# Mutating a minibinder against a YCII-related protein from Demequina

The binder covers a mostly helical patch on its target, a YCII-related domain-containing protein from Demequina. Alanines, leucines and a proline give the patch a nonpolar surface, interspersed with acidic side chains and an arginine, while a strand contributes another arginine. The binder is a helical miniprotein of 81 residues. All structures and binding outcomes described here are computational estimates, and none has been measured.

Target sequence: MSLYAIHYTYDERADERAALRPEHLAHFRALADAGKVPAIGRYGDDLHPGALIIVDVDSLDEATAIVTEDPYVRAGLVPEHGIREWPAFGAWPGRDFPA

Starting binder sequence: SQEQYLLLKTVTSALTEEEVKESAMEQKDLIKSKSVDELVDMVMDFVKSNPEYAKYYDEEELKDLKKHVNRKIKEVKEIVN

The two are predicted to dock like this:
């Protein structure tokens, strides 16, 4: 298993995202309950709205599937995303004490 | 209520245009009988009064949701009229 950093870029459709937010978060809550999402959050600035999602999974293919199955992505509300392997350690509770 | 829940799902779910039309027509009597503002209030009241939904939204996000709901309610009223 390894950590992957998933970067979402959002556009101006905050209202469309609000409509799907429960489904979007239910997707990630289920994964977090399975120990696969140690951290998730929106970036705090207003210039380039987006999100950082850290996943702890077996492969890039699994991380890609998580993105592809996200209701935001299926609805076309994520204009751009990136996935990068991020082999971090000792940085926060998710790596020291798996959830 | 069941009416509020169904209206919420019609205007917020990731439905195709065909599915939205079908769902709106199933609710045509409700949609025809109330104003845009009344239908918007039905949806927003349901969201705010149900912790299962309210937990996903802060105050700014509720404003964004209401904007979306208002736009979709206008669309479904045109479908059924």
């Amino acid at each position: 298993m390894s950590l992957y950093a998933i970067h979402y870029t959002y556009d101006e459709r905050a209202d469309e995202r609000a409509a799907l937010r429960p489904e979007h978060l239910a997707h990630f809550r289920a994964l977090a309950d399975a120990g696969k999402v140690p951290a998730i959050g929106r970036y705090g600035d207003d210039l380039h709205p987006g999100a950082l999602i850290i996943v702890d999974v077996d492969s890039l293919d699994e991380a890609t599937a998580i993105v592809t199955e996200d209701p935001y992505v299926r609805a076309g509300l994520v204009p751009e995303h990136g996935i990068r392997e991020w082999p971090a350690f000792g940085a926060w509770p998710g790596r020291d004490f798996p959830a | 209520s069941q009416e509020q829940y169904l209206l919420l799902k019609t205007v917020t779910s990731a439905l195709t245009e065909e599915e939205v039309k079908e769902s709106a027509m199933e609710q045509k009597d409700l949609i025809k009988s109330k104003s845009v503002d009344e239908l918007v209030d039905m949806v927003m009241d349901f969201v705010k009064s149900n912790p299962e939904y309210a937990k996903y939204y802060d105050e700014e996000e509720l404003k964004d949701l209401k904007k979306h709901v208002n736009r979709k309610i206008k669309e479904v009223k045109e479908i059924v009229n």

In the starting model, binder Y56, in helix 4, and Y57, in the following loop, lie against target R21 and P22. Binder helix 5 runs past target A18 and A19, with its E61 paired to target R21 and R42 and its R71 to target D15 and E16. Binder T12, in helix 1, also touches target A19. Every mutation is made in the binder, and each variant is built on and compared with the running best.

## E to D at position 61

Once E to D at position 61 is introduced, the design is predicted to bind more tightly. Aspartate keeps the salt bridges to target R21 and R42 but gives up glutamate's packing against R21, and binder D58 gains a salt bridge to R42. The shorter side chain may let both acids settle around the target's positive charge. This variant becomes the running best.

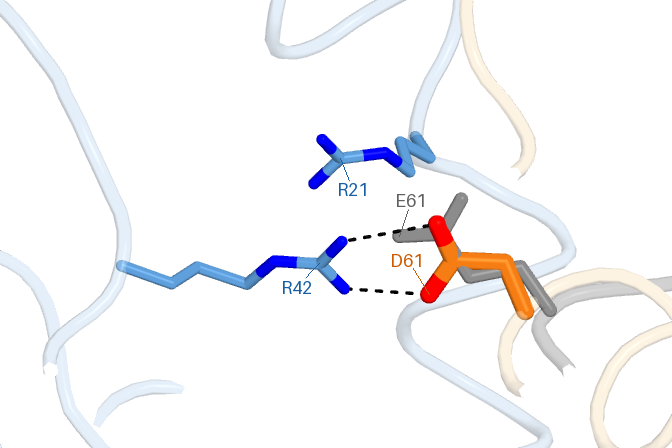
E to D at position 61 is shown beside target R21 and R42, with the old side chain gray, the new one orange and target residues blue. Each close-up shows one of several predicted models, with close polar atoms joined by dashes; the description keeps to bonds found in a majority of the models.

## Y to F at position 57, L to P at 65 and R to A at 71

The variant with Y to F at position 57, L to P at position 65 and R to A at position 71 is expected to be far less able to bind. In the running best, Y57 hydrogen-bonds to the backbone of target A18, L65 rests on target A18 and A19, and R71 pairs with target D15. The variant cannot be placed reliably on the target. A missing hydroxyl, a proline within helix 5 and a lost charge are all plausible causes, and none of the mutations is kept.

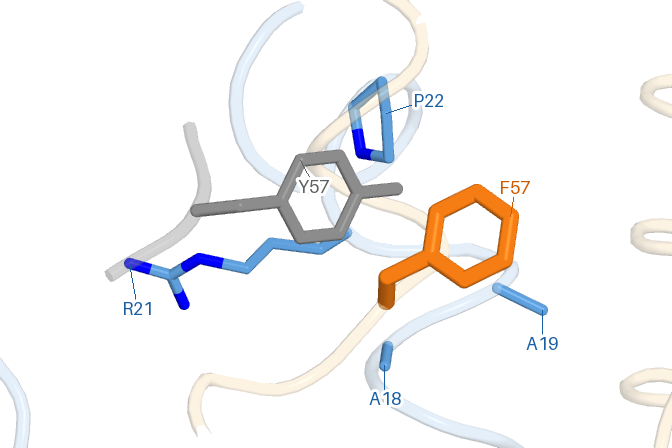
Y to F at position 57 is shown with target A18, A19, R21 and P22, the variant laid onto the earlier design's pose.

## A to P at position 14, D to I at 58 and L to F at 65

Predicted binding worsens sharply with A to P at position 14, D to I at position 58 and L to F at position 65. Beforehand, binder A14 grazes target L20, D58 pairs with target R42, and L65 meets target A18 and A19; afterwards, no dependable complex emerges. Isoleucine cannot form a salt bridge and phenylalanine may crowd the alanines, but the effects cannot be separated. The running best stands.

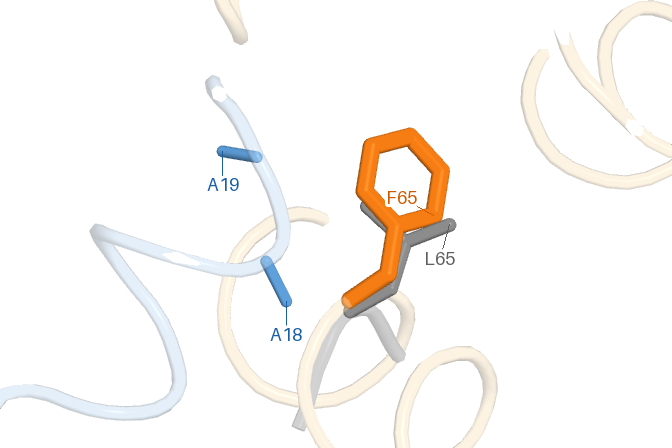
L to F at position 65 is shown with target A18 and A19.

## Y to F at position 56

In this binder, Y to F at position 56 does not appreciably alter predicted binding. Either ring lies against target P22 and L25, and the backbone hydrogen bond to target R21 persists. The hydroxyl therefore seems to contribute little. The mutation is not carried forward.

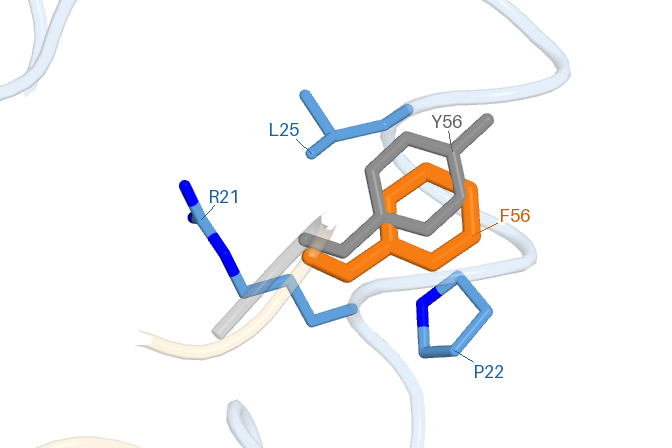
Y to F at position 56 is shown with target R21, P22 and L25.

## Y to M at position 56

Checked in silico, Y to M at position 56 looks like an upgrade. Methionine preserves the backbone hydrogen bond to target R21 and the contacts with P22 and L25, and binder Y53 now also reaches P22. A flexible nonpolar chain may fit this surface better than a rigid ring, allowing helix 4 to settle against it. M56 joins D61 in the running best.

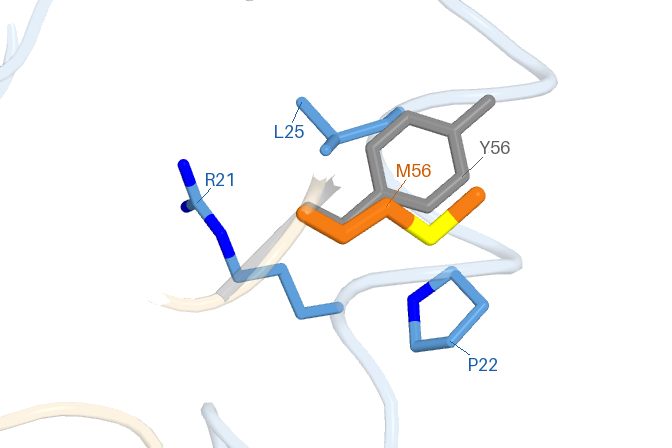
Y to M at position 56 is shown with target R21, P22 and L25.

## H to F at position 68

Introducing H to F at position 68 leaves the computed affinity about the same. Histidine, in helix 5, touches target D15 and A19; phenylalanine adds target E16, while binder K67 loses contact with D15. A nonpolar ring probably gains little from lying beside acidic side chains. H68 stays.

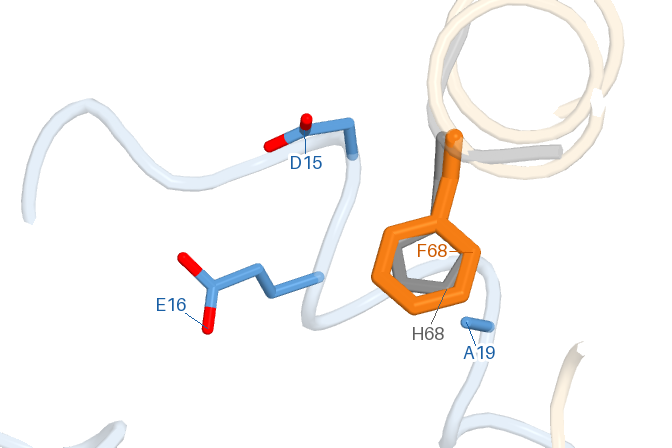
H to F at position 68 is shown with target D15, E16 and A19.

## D to E at position 64

Once D to E at position 64 is introduced, modelled binding is neither clearly tighter nor weaker. Aspartate touches target A14, and the longer glutamate also reaches target D15 and hydrogen-bonds to its backbone. This brings like charges together, however, and binder K67 loses its contact with D15, so gains and costs may cancel. The running best keeps D64.

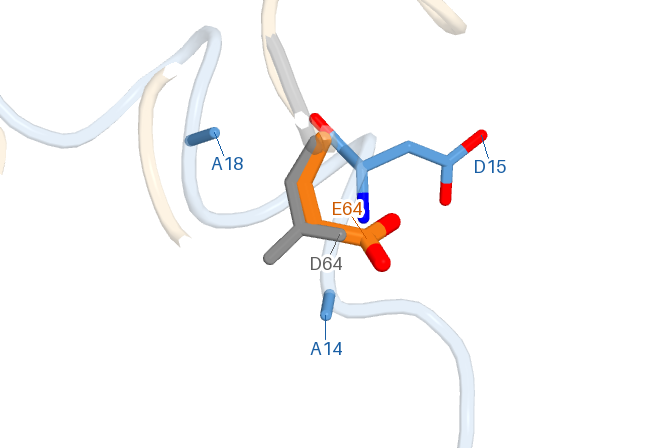
D to E at position 64 is shown with target A14, D15 and A18.

## T to L at position 12

The variant with T to L at position 12 is expected to be less able to bind. Both residues contact target A19, and binder K55 gains a contact with target A99, so the contacts do not explain the decline. Leucine branches farther from the backbone than threonine and may fit less well here. The mutation is dropped.

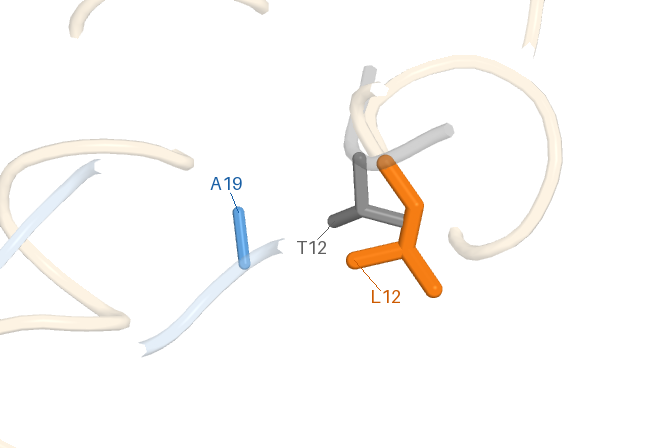
T to L at position 12 is shown with target A19.

## L to V at position 8, M to Y at 56 and H to Y at 68

Predicted binding worsens with L to V at position 8, M to Y at position 56 and H to Y at position 68. Neither residue at position 8 engages the target consistently. Y56 keeps methionine's contacts, Y68 adds target E16, and binder K55 touches target A99 and hydrogen-bonds to its backbone. Meanwhile, binder T12, Y53 and Y57 lose their packing against target A19, P22 and R21, respectively. Undoing the favorable methionine probably contributes, although the other mutations may too. None is retained.

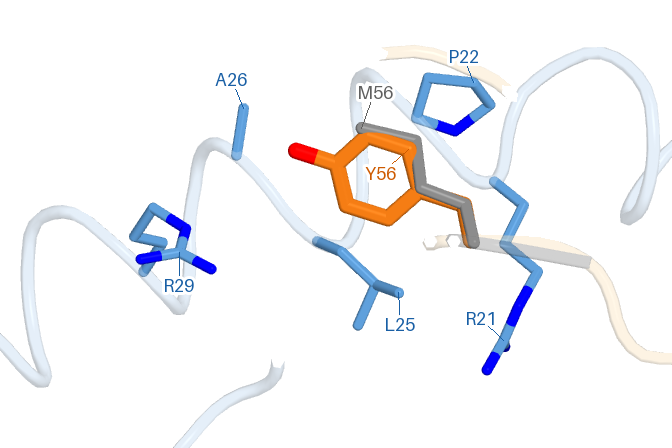
M to Y at position 56 is shown with target R21, P22, L25, A26 and R29.

## D to N at position 64

In this binder, D to N at position 64 makes little difference to computed binding. Asparagine keeps the contact with target A14 and adds one with target D15. Since aspartate, glutamate and asparagine fare alike, neither the negative charge nor the exact length appears important here. The running best is unchanged.

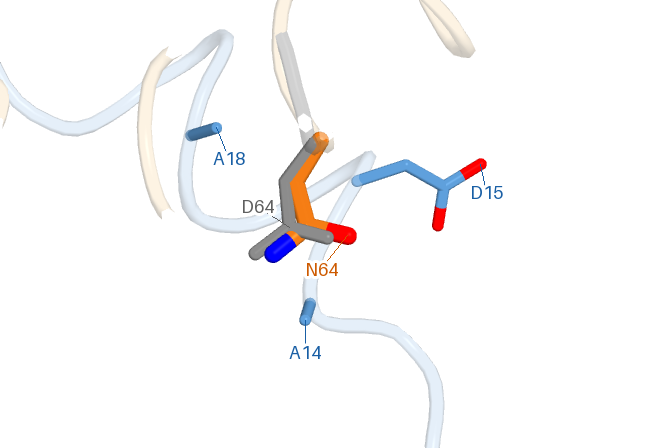
D to N at position 64 is shown with target A14, D15 and A18.

## Y to R at position 57

Checked in silico, Y to R at position 57 looks like a severe downgrade. Tyrosine nestles against target A18, R21 and P22 while hydrogen-bonding to the A18 backbone, whereas the arginine variant has no trustworthy bound arrangement. Losing the ring and placing a positive charge near target R21 could both be responsible. Y57 is retained.

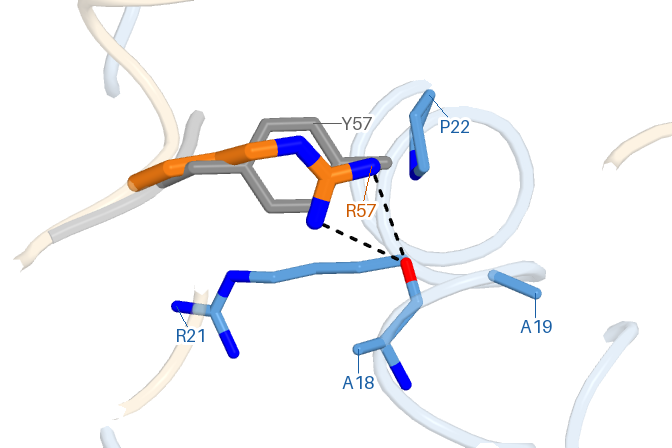
Y to R at position 57 is shown with target A18, A19, R21 and P22.

## Y to W at position 57

Introducing Y to W at position 57 greatly decreases predicted affinity. Tryptophan still touches target A18, R21 and P22 and hydrogen-bonds to the A18 backbone, but binder Y53 loses target P22 and binder K67 loses target D15. The larger ring may hold neighboring parts of the binder away from the surface, which suggests that size matters here as well as aromatic character. Tyrosine again stays.

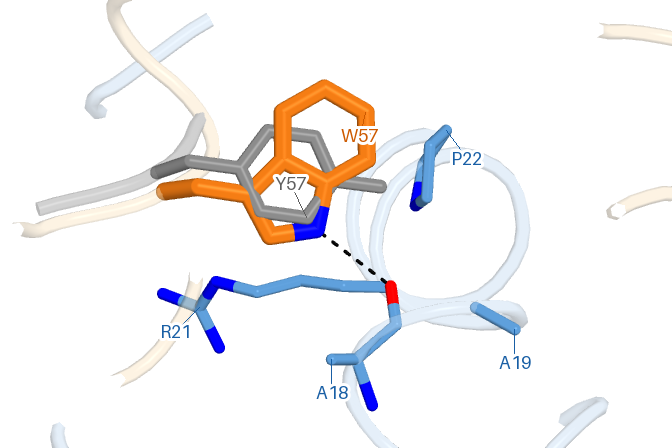
Y to W at position 57 is shown with target A18, A19, R21 and P22.

## T to S at position 12

Once T to S at position 12 is introduced, the design is predicted to bind more weakly. Serine lacks threonine's methyl group and no longer holds contact with target A19, although binder S13 now touches target L20. Taken with the leucine result, this suggests a preference for a side chain branched at its beta carbon, next to the backbone. The variant is set aside.

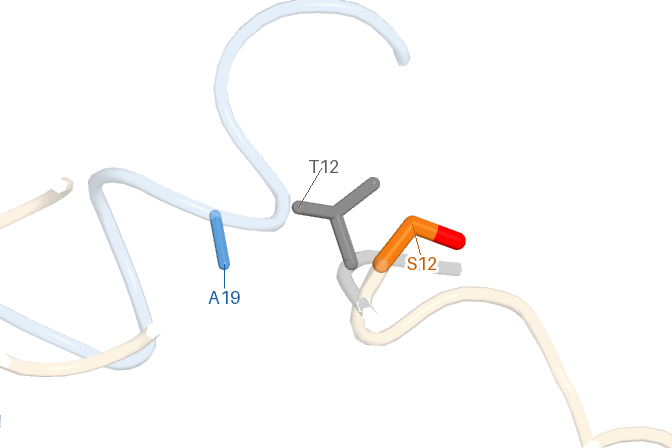
T to S at position 12 is shown with target A19.

## M to R at position 56

The variant with M to R at position 56 is expected to be much less able to bind. Methionine covers target P22 and L25, while the arginine complex is too uncertain for contacts to be assigned. Arginine is also long and flexible, but its charge probably suits neither this nonpolar surface nor the nearby target R21. M56 remains.

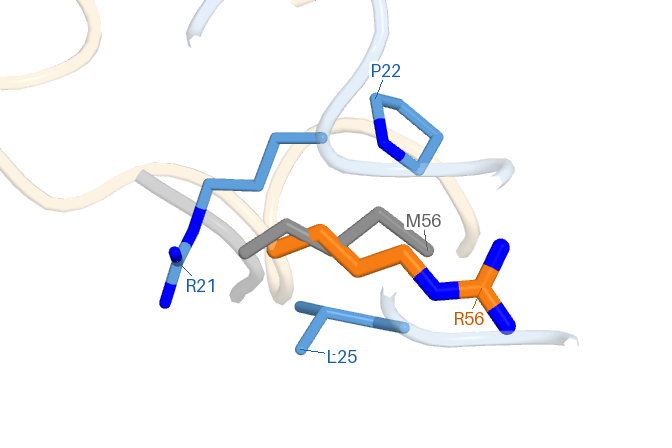
M to R at position 56 is shown with target R21, P22 and L25.

## T to I at position 12, A to P at 14 and D to N at 58

Predicted binding improves with T to I at position 12, A to P at position 14 and D to N at position 58. Isoleucine, beta-branched like threonine, keeps the contact with target A19. In the adjoining loop, proline rests against target L20 and E23, where alanine only brushed L20. N58 trades aspartate's salt bridge to target R42 for a glancing contact, and binder D61 loses its bridge to target R21.

Better nonpolar packing may outweigh the lost charge pairs, but no single mutation can be credited. The result does suggest that P14 alone does not account for the earlier decline alongside I58 and F65. All three mutations enter the running best.

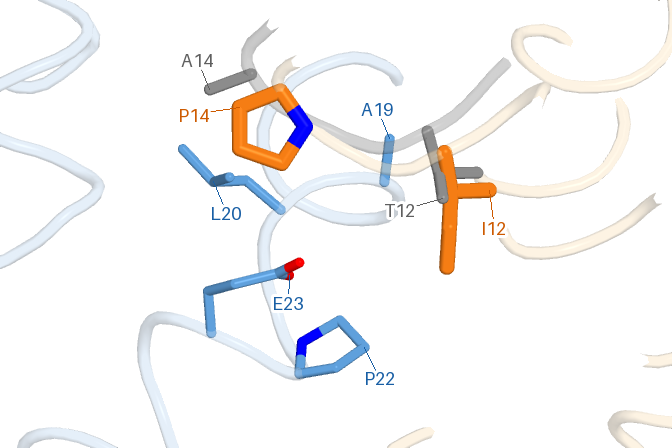
T to I at position 12 and A to P at position 14 are shown with target A19, L20, P22 and E23.

## M to Q at position 56, D to H at 61 and L to F at 65

In this binder, M to Q at position 56, D to H at position 61 and L to F at position 65 together greatly reduce predicted binding. In the running best, M56 covers target P22 and L25, D61 pairs with target R42, and L65 touches target A18. The variant yields no reliable placement. Added polarity at position 56, a missing acid at 61 and extra bulk at 65 could each contribute. The mutations are discarded.

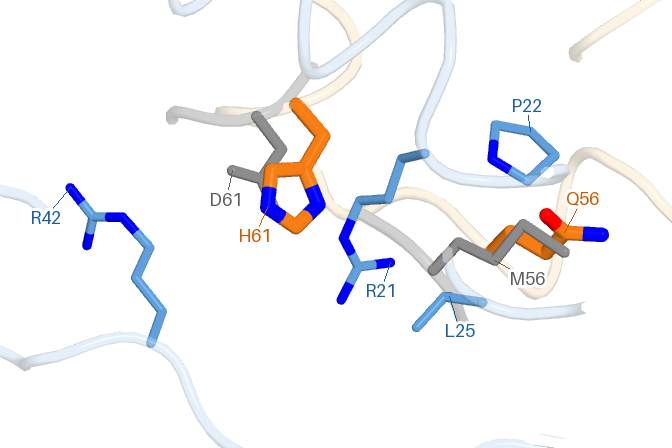
M to Q at position 56 and D to H at position 61 are shown with target R21, P22, L25 and R42.

## The resulting design and the target's preferences

The best design overall carries T to I at position 12, A to P at position 14, Y to M at position 56, D to N at position 58 and E to D at position 61. It is predicted to bind far better than the starting design, and its interface is modelled with confidence.

Final binder sequence: SQEQYLLLKTVISPLTEEEVKESAMEQKDLIKSKSVDELVDMVMDFVKSNPEYAKMYNEEDLKDLKKHVNRKIKEVKEIVN

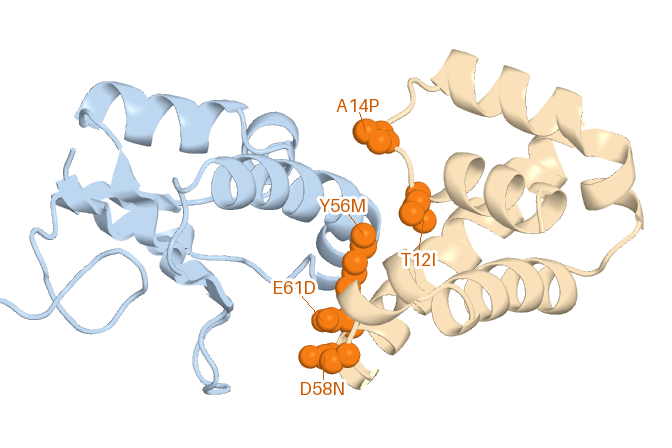
The final complex is shown with the target pale blue, the binder pale orange and side chains that differ from the start as orange spheres.

The predictions favor closely fitted side chains along the target helix from A18 to L25. Binder position 57 does best with tyrosine, which combines packing with a hydrogen bond to the target backbone. Position 56 favors a nonpolar residue over target P22 and L25, with methionine ahead of the aromatic rings and binder Y53 alongside. Position 12 appears to prefer beta branching against target A19, and proline at position 14 extends the interface to target L20 and E23, although I12, P14 and N58 are supported only as a group.

On helix 5, the predictions favor aspartate over glutamate at position 61, facing target R42. The best design also retains L65 against target A18 and R71 against target D15 and E16, though neither is tested alone. Positions 64 and 68 tolerate the replacements tried, but their added contacts bring no predicted gain.

The predictions argue against arginine at position 56 or 57, tryptophan at 57, and serine or leucine at 12. Proline and phenylalanine at position 65 also warrant caution, since every variant containing either is predicted to bind far worse, albeit always in the company of other mutations.